Changing a minibinder against a Halopiger DUF7344 protein

The binder covers a mostly helical surface of a DUF7344 domain-containing protein from Halopiger, where hydrophobic and aromatic side chains lie among charged ones. It is an 86-residue minibinder that meets this surface with its first and second helices. All structures here are computed, so every effect on binding is a prediction rather than a measurement.

Target sequence: MTSERMQPAMVDRVYDLLSDRRRRHLLYLLLDADRLPVDEIALRLAAWEGETPMTAVDDDRRRQIATALRHNHLPRLADHNVIEYDPDRETVAPGPDFDTVESFVRRTSTIEIDTKPADGASSTWSNGLSD

Starting binder sequence: HNEEEEKEEEKEEAKEQLEYLRKMIKHIEKKIKKLEEILEELEEEEEENEEASEEFKENKKDIKEFIAFLKAFLEFIKEMIEELEQ

Modelled complex:
Amino acid sequence: MTSERMQPAMVDRVYDLLSDRRRRHLLYLLLDADRLPVDEIALRLAAWEGETPMTAVDDDRRRQIATALRHNHLPRLADHNVIEYDPDRETVAPGPDFDTVESFVRRTSTIEIDTKPADGASSTWSNGLSD
Amino acid sequence: HNEEEEKEEEKEEAKEQLEYLRKMIKHIEKKIKKLEEILEELEEEEEENEEASEEFKENKKDIKEFIAFLKAFLEFIKEMIEELEQ
């Protein structure tokens, strides 16, 4: 199967889906993995946000992120076929339409990961921009 | 249908896509400008108030990351326009 490029009609959807930093970084993790458990995604996001090794991640923070993934981010990404979310196995994989955004996601990953900002968590700016 | 009518329809579809993408660029450029102004104000407040909260620092970082994302998105859209114009 040839991969599809992002079509002009998808631009608004991609803008809305990728307005949240946790959704962006979830997709970055899927660039190099075929399937990840939700708890591992939450652990990696917590480590990234806290600028800590995964072994030093606070368990309450990891659980809060996992809850946000299950109730908000994973359903939203799955509804647009960007990911496959299996709630019974609690795993996430690239969805049928992942390849349409993959090249763009790779481009932004080099910007956000290589420039490693200071700590971050969900913020009012992300909520206010995603309307 | 003849080929001349189909060619004209394809040209109009491309023009509509180009207009849409250019409007998106302008919308995103305005958003970036507003976010950069907010970031500048936050940096000035941080310099005047040496004790910034963790929430304040996290909000500033989120804005910086979103601006970087939006700039990358603009470049991607400009490439789409170049492909449509070829």
């Amino acid at each position: 199967m040839t991969s599809e490029r992002m079509q002009p009609a998808m631009v608004d959807r991609v803008y809305d889906l990728l307005s949240d930093r946790r959704r962006r970084h979830l997709l970055y993790l899927l660039l190099d993995a075929d399937r990840l458990p939700v708890d591992e995604i939450a652990l990696r996001l917590a480590a990234w946000e806290g600028e800590t090794p995964m072994t030093a991640v606070d368990d309450d923070r990891r659980r809060q992120i996992a809850t946000a993934l299950r109730h908000n981010h994973l359903p939203r990404l799955a509804d647009h076929n960007v990911i496959e979310y299996d709630p019974d196995r609690e795993t996430v994989a690239p969805g049928p339409d992942f390849d349409t955004v993959e090249s763009f996601v790779r481009r932004t990953s080099t910007i956000e990961i290589d420039t490693k900002p200071a700590d971050g968590a969900s913020s009012t700016w992300s909520n206010g921009l995603s309307d | 249908h003849n080929e001349e009518e189909e060619k004209e329809e394809e040209k109009e579809e491309a023009k509509e896509q180009l207009e849409y993408l250019r409007k998106m660029i302008k919308h995103i450029e305005k958003k970036i400008k507003k976010l950069e102004e907010i970031l500048e104000e936050l940096e000035e407040e941080e310099e005047e108030n040496e004790e910034a909260s963790e929430e304040f620092k996290e909000n500033k970082k989120d804005i910086k990351e979103f601006i970087a994302f939006l700039k990358a998105f603009l470049e991607f859209i400009k490439e789409m326009i170049e492909e449509l114009e070829q």

Changes are always made in the binder, and the residues they contact belong to the target. Each variant is built on the best design so far and compared with it.

True or false: p.Glu58Ile, replacing a second-helix glutamate that grazes target Arg21, is predicted to favor binding.

Result: False; predicted binding is about the same. Isoleucine also just grazes Arg21, and binder Leu21 gains contact with target Val11. Position 58 seems too peripheral for this swap to matter, and the starting design stays.

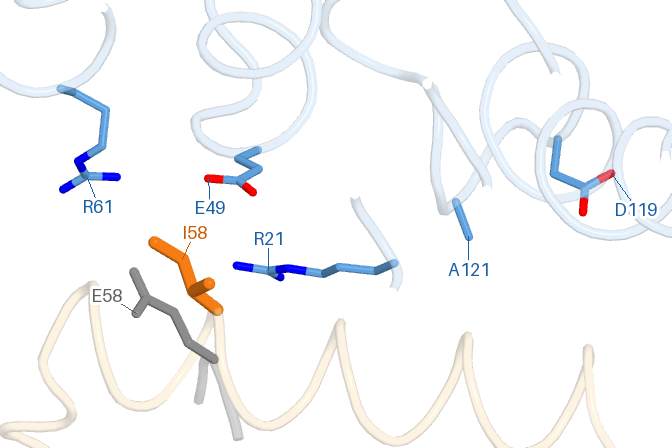
Close-up of p.Glu58Ile with target Arg21 and Glu49, showing the old side chain in gray, the new one in orange and target residues in blue. These views use one predicted model apiece and draw its polar contacts as dashes; a bond that most other predictions lack is treated as absent in the text.

Do p.Glu58Gln, p.Glu65Gly and p.Phe66Asp together sacrifice predicted binding strength? Glu58 grazes target Arg21, Glu65 forms a salt bridge with it but lies near the like-charged Glu112, and Phe66 rests on Ser19.

Result: No, predicted strength improves, and this becomes the best design so far. Asp66 forms salt bridges with target Arg21 and Arg24, Gly65 lightly touches Arg24 and Glu112, and Gln58 brushes Glu49. Binder Lys61 gains a hydrogen bond to the backbone of target Trp48. Pairing an acid with two arginines and relieving a repulsion could both help, though the three changes share the credit.

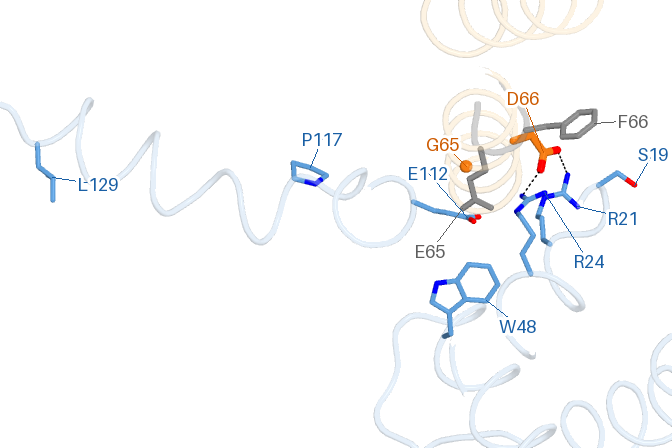
Close-up of p.Phe66Asp and p.Glu65Gly with target Ser19, Arg21, Arg24 and Glu112.

Is the variant with p.Asp66Leu, p.Ala68Tyr and p.Glu79Gln predicted to improve on the best design so far? Asp66 pairs with target Arg21 and Arg24, Ala68 skims Ile111 and Glu112, and Glu79 pairs with Arg107.

Result: No, it is a predicted step backward and is dropped. Leu66 lies against Ser19, Tyr68 finds no lasting contact, and Gln79 only grazes Arg107. Losing the salt bridges at both 66 and 79 is a plausible cause.

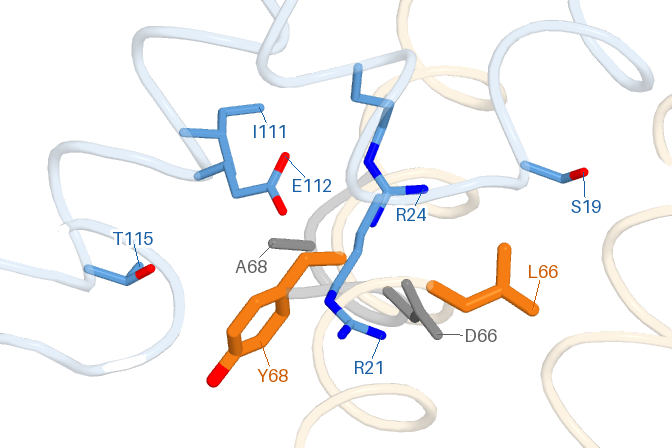
Close-up of p.Asp66Leu and p.Ala68Tyr with target Ser19, Arg21, Arg24, Ile111 and Glu112.

Do p.Tyr20Phe, p.Lys61Arg and p.Phe73Tyr bring a predicted gain in affinity? Tyr20, on the first helix, hydrogen-bonds to target Asp12. Lys61 binds Glu51 and the Trp48 backbone, while Phe73 nestles among Val11, Val14, Tyr15 and Phe104.

Result: No, they reduce predicted affinity and are discarded. Phe20 gives up its hydrogen bond and leans on Pro8. Arg61 adds a bond to the Glu49 backbone but nears the like-charged Lys116, and Tyr73 adds one to the Val11 backbone. Binder Leu21, Met24 and Ile28 lose packing, which may outweigh the new bonds.

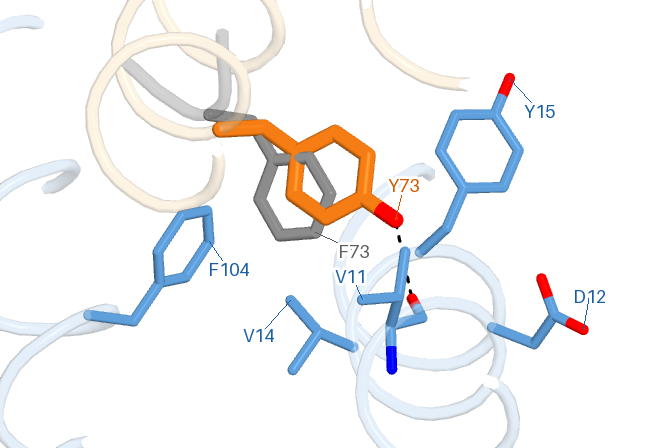
Close-up of p.Phe73Tyr with target Val11, Val14, Tyr15 and Phe104.

Does p.Ile28Asp disrupt the modeled association? Ile28, on the first helix, lies against target Tyr15.

Result: Yes, the modeled association is weakened, so isoleucine stays. Asp28 scarcely reaches Tyr15 and the binder shifts, parting its Met24 from target Tyr15 and its Phe76 from target Met6. A short, charged side chain is probably a poor cover for an aromatic ring.

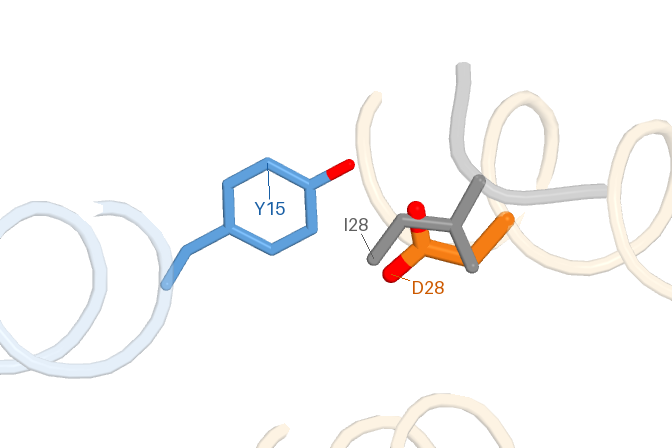
Close-up of p.Ile28Asp with target Tyr15.

True or false: p.Asp66Thr, replacing the partner of target Arg21 and Arg24, is predicted to favor binding.

Result: False; it is predicted to disfavor binding, and aspartate stays. Thr66 only brushes Arg24, and binder Lys61 loses its bond to target Trp48. Threonine is small and polar but uncharged, so this single change suggests that the negative charge matters.

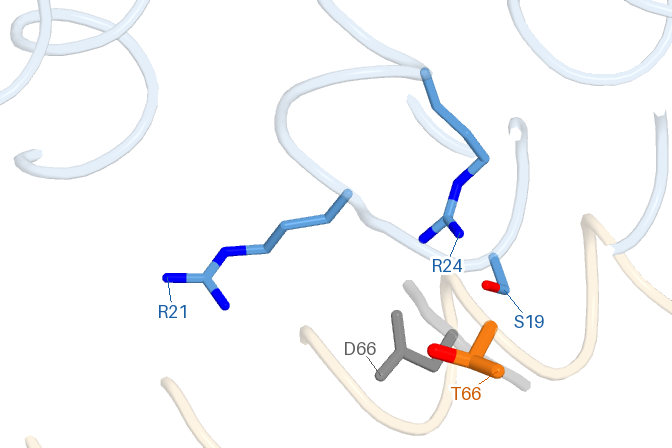
Close-up of p.Asp66Thr with target Ser19, Arg21 and Arg24.

Does p.Ile77Ala sacrifice predicted binding strength? Ile77, on the second helix, presses against target Val11.

Result: Yes, predicted strength falls, and the change is not kept. Ala77 makes no lasting contact, and binder Met24 slips off target Tyr15. A methyl group appears too short to cover the hydrophobic Val11.

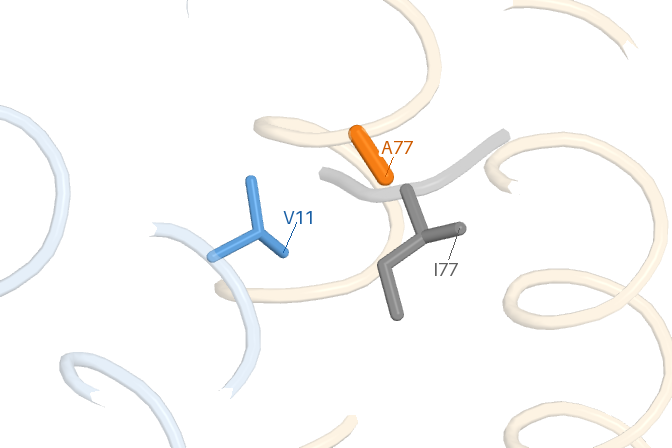
Close-up of p.Ile77Ala with target Val11.

Would the variant with p.Leu70Val, p.Ala72Gln and p.Phe73Tyr be a predicted improvement? Leu70 rests on target Tyr15, Ala72 skims Phe104, Thr108 and Ile111, and Phe73 fills the hydrophobic patch between Val11 and Phe104.

Result: No, it is a large predicted step backward and is dropped. The binder has no reliable placement, so new contacts cannot be read. Altering three closely spaced central residues may spoil the fit, but none can be singled out.

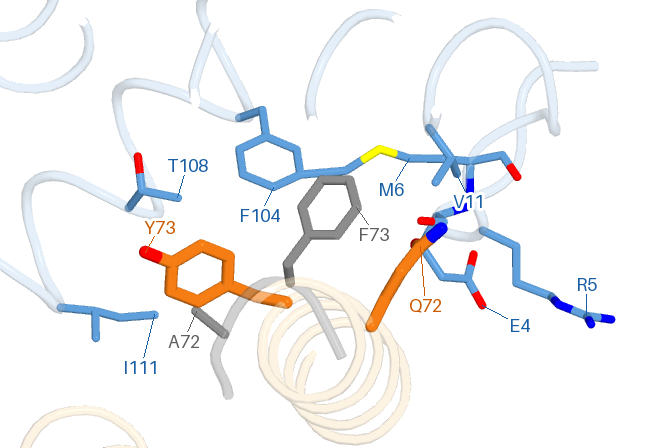
Close-up of p.Phe73Tyr and p.Ala72Gln with target Val11, Phe104, Thr108 and Ile111.

Are p.His27Glu, p.Phe69Glu and p.Glu79Lys expected to raise affinity together? His27 touches target Tyr15, Phe69 spans Tyr15, Leu18, Ser19, Arg24, Phe104 and Thr108, and Glu79 pairs with Arg107.

Result: No, expected affinity drops sharply, and the variant is discarded. Its position on the target is too uncertain to assign contacts. Likely liabilities include a charge replacing a widely packed ring at 69 and a positive lysine facing Arg107.

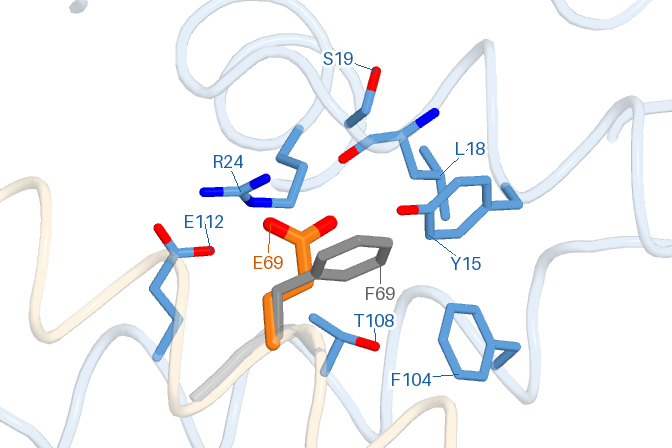
Close-up of p.Phe69Glu, overlaid on the earlier design's pose, with target Tyr15, Leu18, Arg24, Phe104 and Thr108.

Does p.Leu70Asn disrupt the modeled association? Leu70 makes a nonpolar contact with target Tyr15.

Result: No, the modeled association is strongly promoted, giving a new best design so far. Asn70 still lies against Tyr15 and now hydrogen-bonds to it, although binder Tyr20 loses its bond to target Asp12. Tyrosine offers a hydroxyl as well as a ring, and a compact amide probably suits that mixed character.

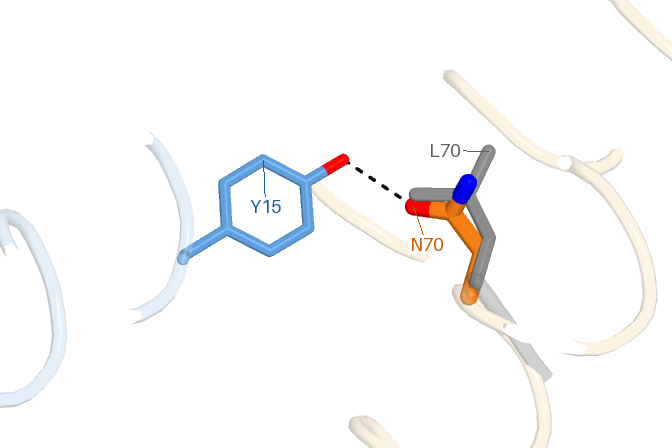
Close-up of p.Leu70Asn with target Tyr15.

True or false: p.Gln58Thr, p.Glu75Ile and p.Glu83Arg together are predicted to favor binding. Gln58 brushes target Glu49, Glu75 has no stable partner, and Glu83 forms a salt bridge with Arg5.

Result: False; predicted binding is essentially unaffected, and the changes are not kept. Thr58 loses touch, Ile75 grazes Arg107, and Arg83 lies against Glu4. These edge positions seem tolerant, even of a reversed charge.

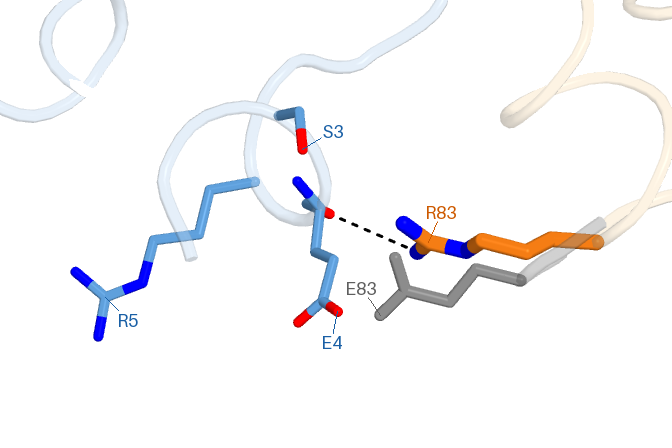
Close-up of p.Glu83Arg with target Ser3, Glu4 and Arg5.

Do p.Asn70Ile, p.Phe73Tyr and p.Glu75Asp sacrifice predicted binding strength? Asn70 hydrogen-bonds to target Tyr15, Phe73 sits in the hydrophobic patch, and Glu75 makes no lasting contact.

Result: Yes, much predicted strength is lost, and the variant is dropped. Ile70 lets go of Tyr15, Asp75 stays unengaged, and Tyr73 again bonds to the Val11 backbone. Losing Asn70 is a likely contributor. Tyr73 is also suspect, having appeared in three poorer variants, though never alone.

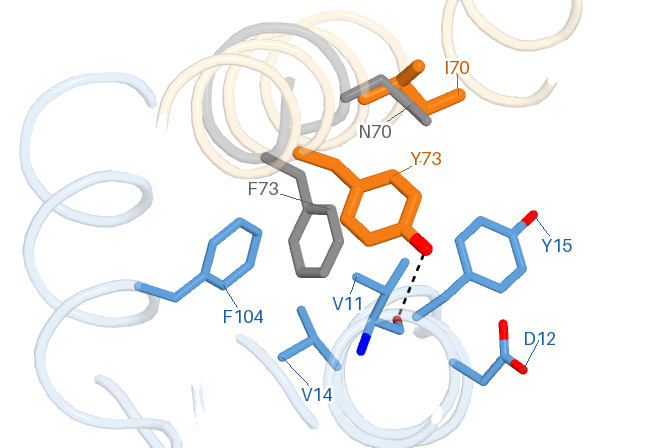
Close-up of p.Phe73Tyr and p.Asn70Ile with target Val11, Val14, Tyr15 and Phe104.

Is p.Met80Ile predicted to improve on the best design so far? Met80, late in the second helix, rests on target Val11.

Result: No, the two are roughly equal in prediction, and methionine stays. Ile80 touches Met6 and Val11 only lightly. Either hydrophobic side chain seems adequate here.

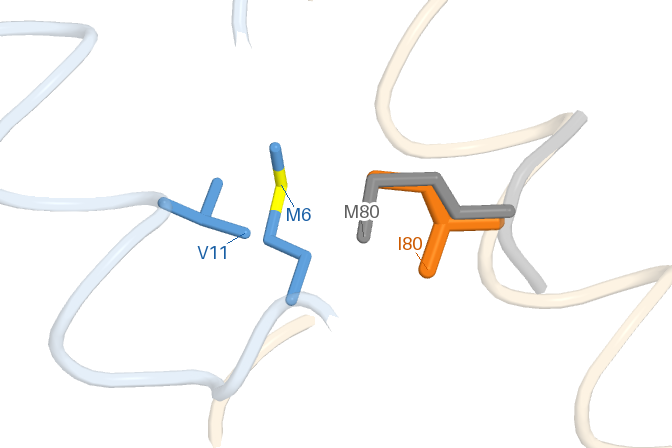
Close-up of p.Met80Ile with target Met6 and Val11.

Is p.Ala72Arg a predicted gain-of-affinity substitution? Ala72 sits against target Thr108.

Result: No, it reduces predicted affinity, so alanine stays. Arg72 reaches Ile111, while binder Lys61 loses its bond to target Trp48 and binder Glu83 its salt bridge with target Arg5. Losses at both ends of the interface suggest that the bulky side chain unsettles the helix's seating.

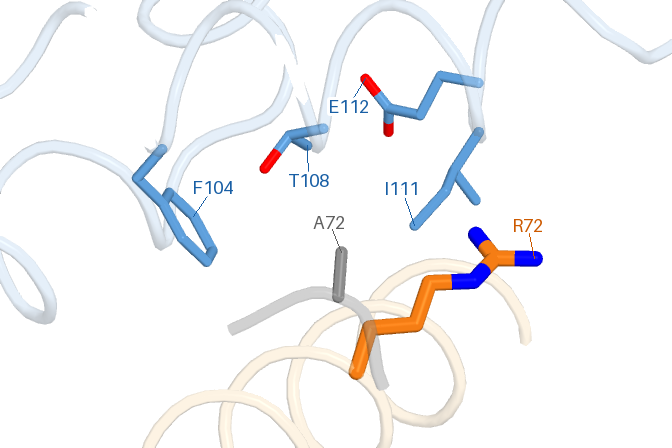
Close-up of p.Ala72Arg with target Phe104, Thr108, Ile111 and Glu112.

Do p.Gln58Arg, p.Asp66Trp and p.Phe73Met disrupt the modeled association? Gln58 brushes target Glu49, Asp66 pairs with Arg21 and Arg24, and Phe73 contacts Val11, Val14, Tyr15 and Phe104.

Result: Yes, the modeled association is badly disrupted, and the variant is discarded. Arg58 approaches the target's like-charged Arg61, Trp66 trades the salt bridges for packing on Tyr15 and Ser19, and Met73 retains only Val14 and Phe104. Lost charge pairing and thinner central packing probably add up.

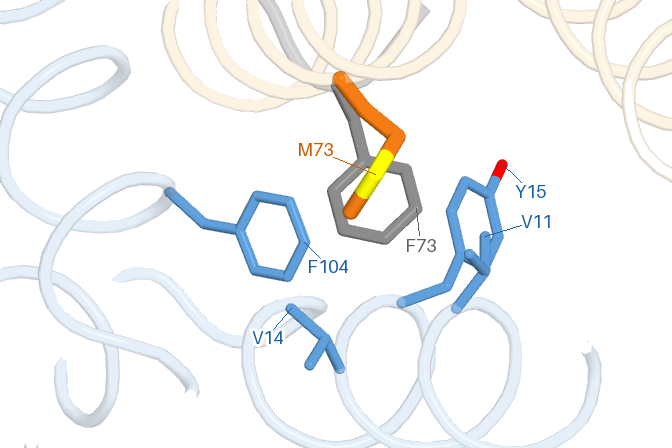
Close-up of p.Phe73Met with target Val11, Val14, Tyr15 and Phe104.

True or false: p.Phe76Tyr, p.Glu79Val and p.Glu83Ile together are predicted to favor binding. Phe76 lies on target Met6 and Phe104, while Glu79 and Glu83 pair with Arg107 and Arg5 respectively.

Result: False; predicted binding is about level, and the changes are not kept. Tyr76 retains its packing and hydrogen-bonds to the Met6 backbone, Val79 grazes Arg5, and Ile83 rests on it. Either the two salt bridges contribute little or the new contacts make up for them.

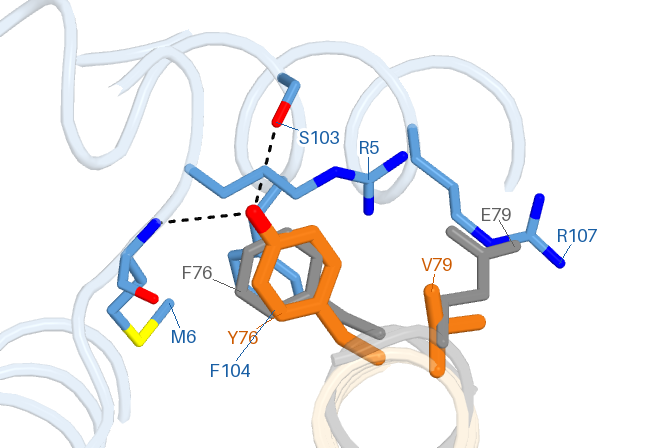
Close-up of p.Phe76Tyr and p.Glu79Val with target Arg5, Met6, Phe104 and Arg107.

Do p.Gln58Arg, p.Phe76Leu and p.Met80Ile sacrifice predicted binding strength? Gln58 brushes target Glu49, Phe76 lies on Met6 and Phe104, and Met80 rests on Val11.

Result: No, predicted strength improves, making this the best design so far. Arg58 still only brushes Glu49, Leu76 keeps both partners, and Ile80 moves onto Pro8. Binder Leu84 also reaches Pro8, and binder Tyr20 regains its bond to target Asp12. The end of the helix may settle more snugly, but since p.Met80Ile alone made little difference, the credit stays with the combination.

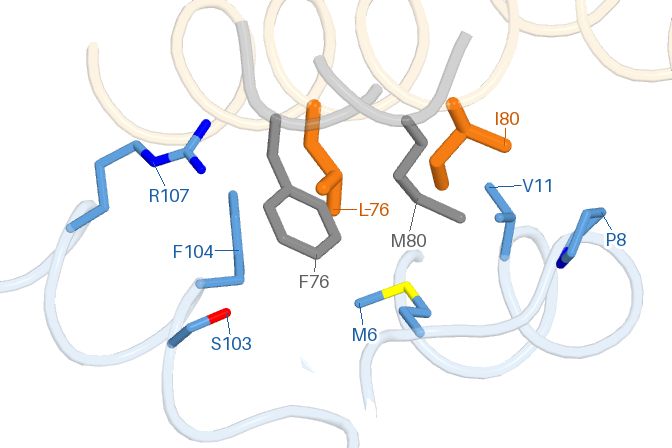
Close-up of p.Phe76Leu and p.Met80Ile with target Met6, Pro8, Val11 and Phe104.

Is the variant with p.Met24Ala, p.Gly65Ala and p.Phe73Leu a predicted improvement? Met24 covers target Val11, Asp12 and Tyr15, Gly65 skims Arg24 and Glu112, and Phe73 contacts Val11, Val14, Tyr15 and Phe104.

Result: No, it is a large predicted step backward and is dropped. Ala24 has no lasting contact, Ala65 meets Glu112, and Leu73 keeps only Tyr15 and Phe104. Binder Asn70 also loses its hydrogen bond to target Tyr15. Shrinking two central side chains probably leaves the hydrophobic patch underfilled.

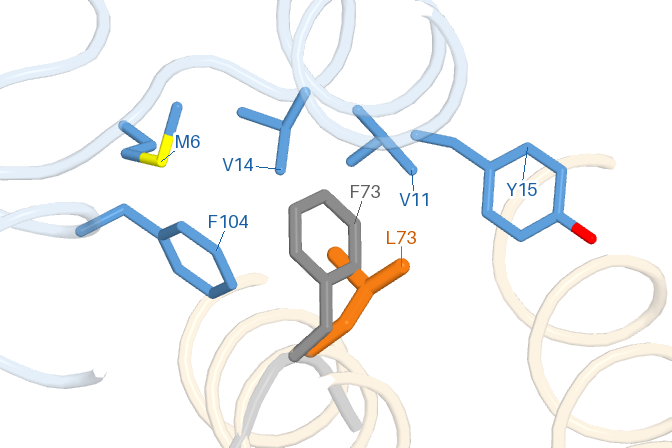
Close-up of p.Phe73Leu with target Val11, Val14, Tyr15 and Phe104.

The best design overall carries p.Glu58Arg, p.Glu65Gly, p.Phe66Asp, p.Leu70Asn, p.Phe76Leu and p.Met80Ile. It is predicted to bind far better than the starting design, with a confidently modeled interface.

Final binder sequence: HNEEEEKEEEKEEAKEQLEYLRKMIKHIEKKIKKLEEILEELEEEEEENEEASEEFKRNKKDIKGDIAFNKAFLELIKEIIEELEQ

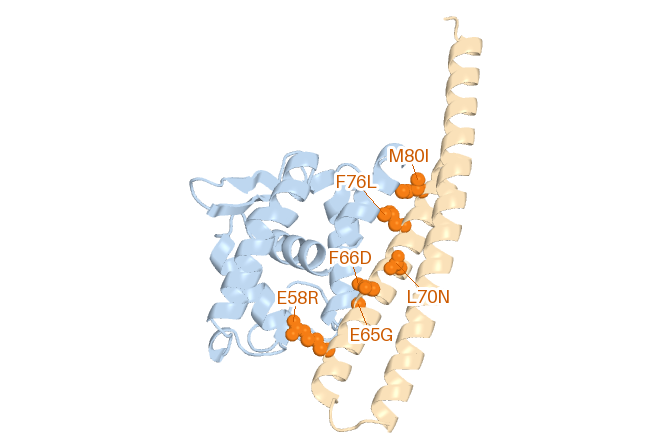
The whole final complex, with the target in pale blue, the binder in pale orange and side chains that differ from the start as orange spheres.

What does this target want from a binder? The predictions favor full hydrophobic cover of target Val11, Val14, Tyr15, Leu18 and Phe104, supplied by binder Phe69 and Phe73 with support from Met24, Ile28 and Ile77. They also favor two polar partners: asparagine at 70 to hydrogen-bond with target Tyr15, and aspartate at 66 to pair with target Arg21 and Arg24. Alanine suits position 72, and Leu76 with Ile80 fits against target Met6, Phe104 and Pro8. Binder positions 58, 75 and 83 appear forgiving.

The predictions argue against removing the charge at 66, putting aspartate at 28, shortening 77 or crowding 72 with arginine. Every variant that replaces Phe69 or Phe73 also fares worse, though always alongside other changes, so keeping both rings is the safer choice.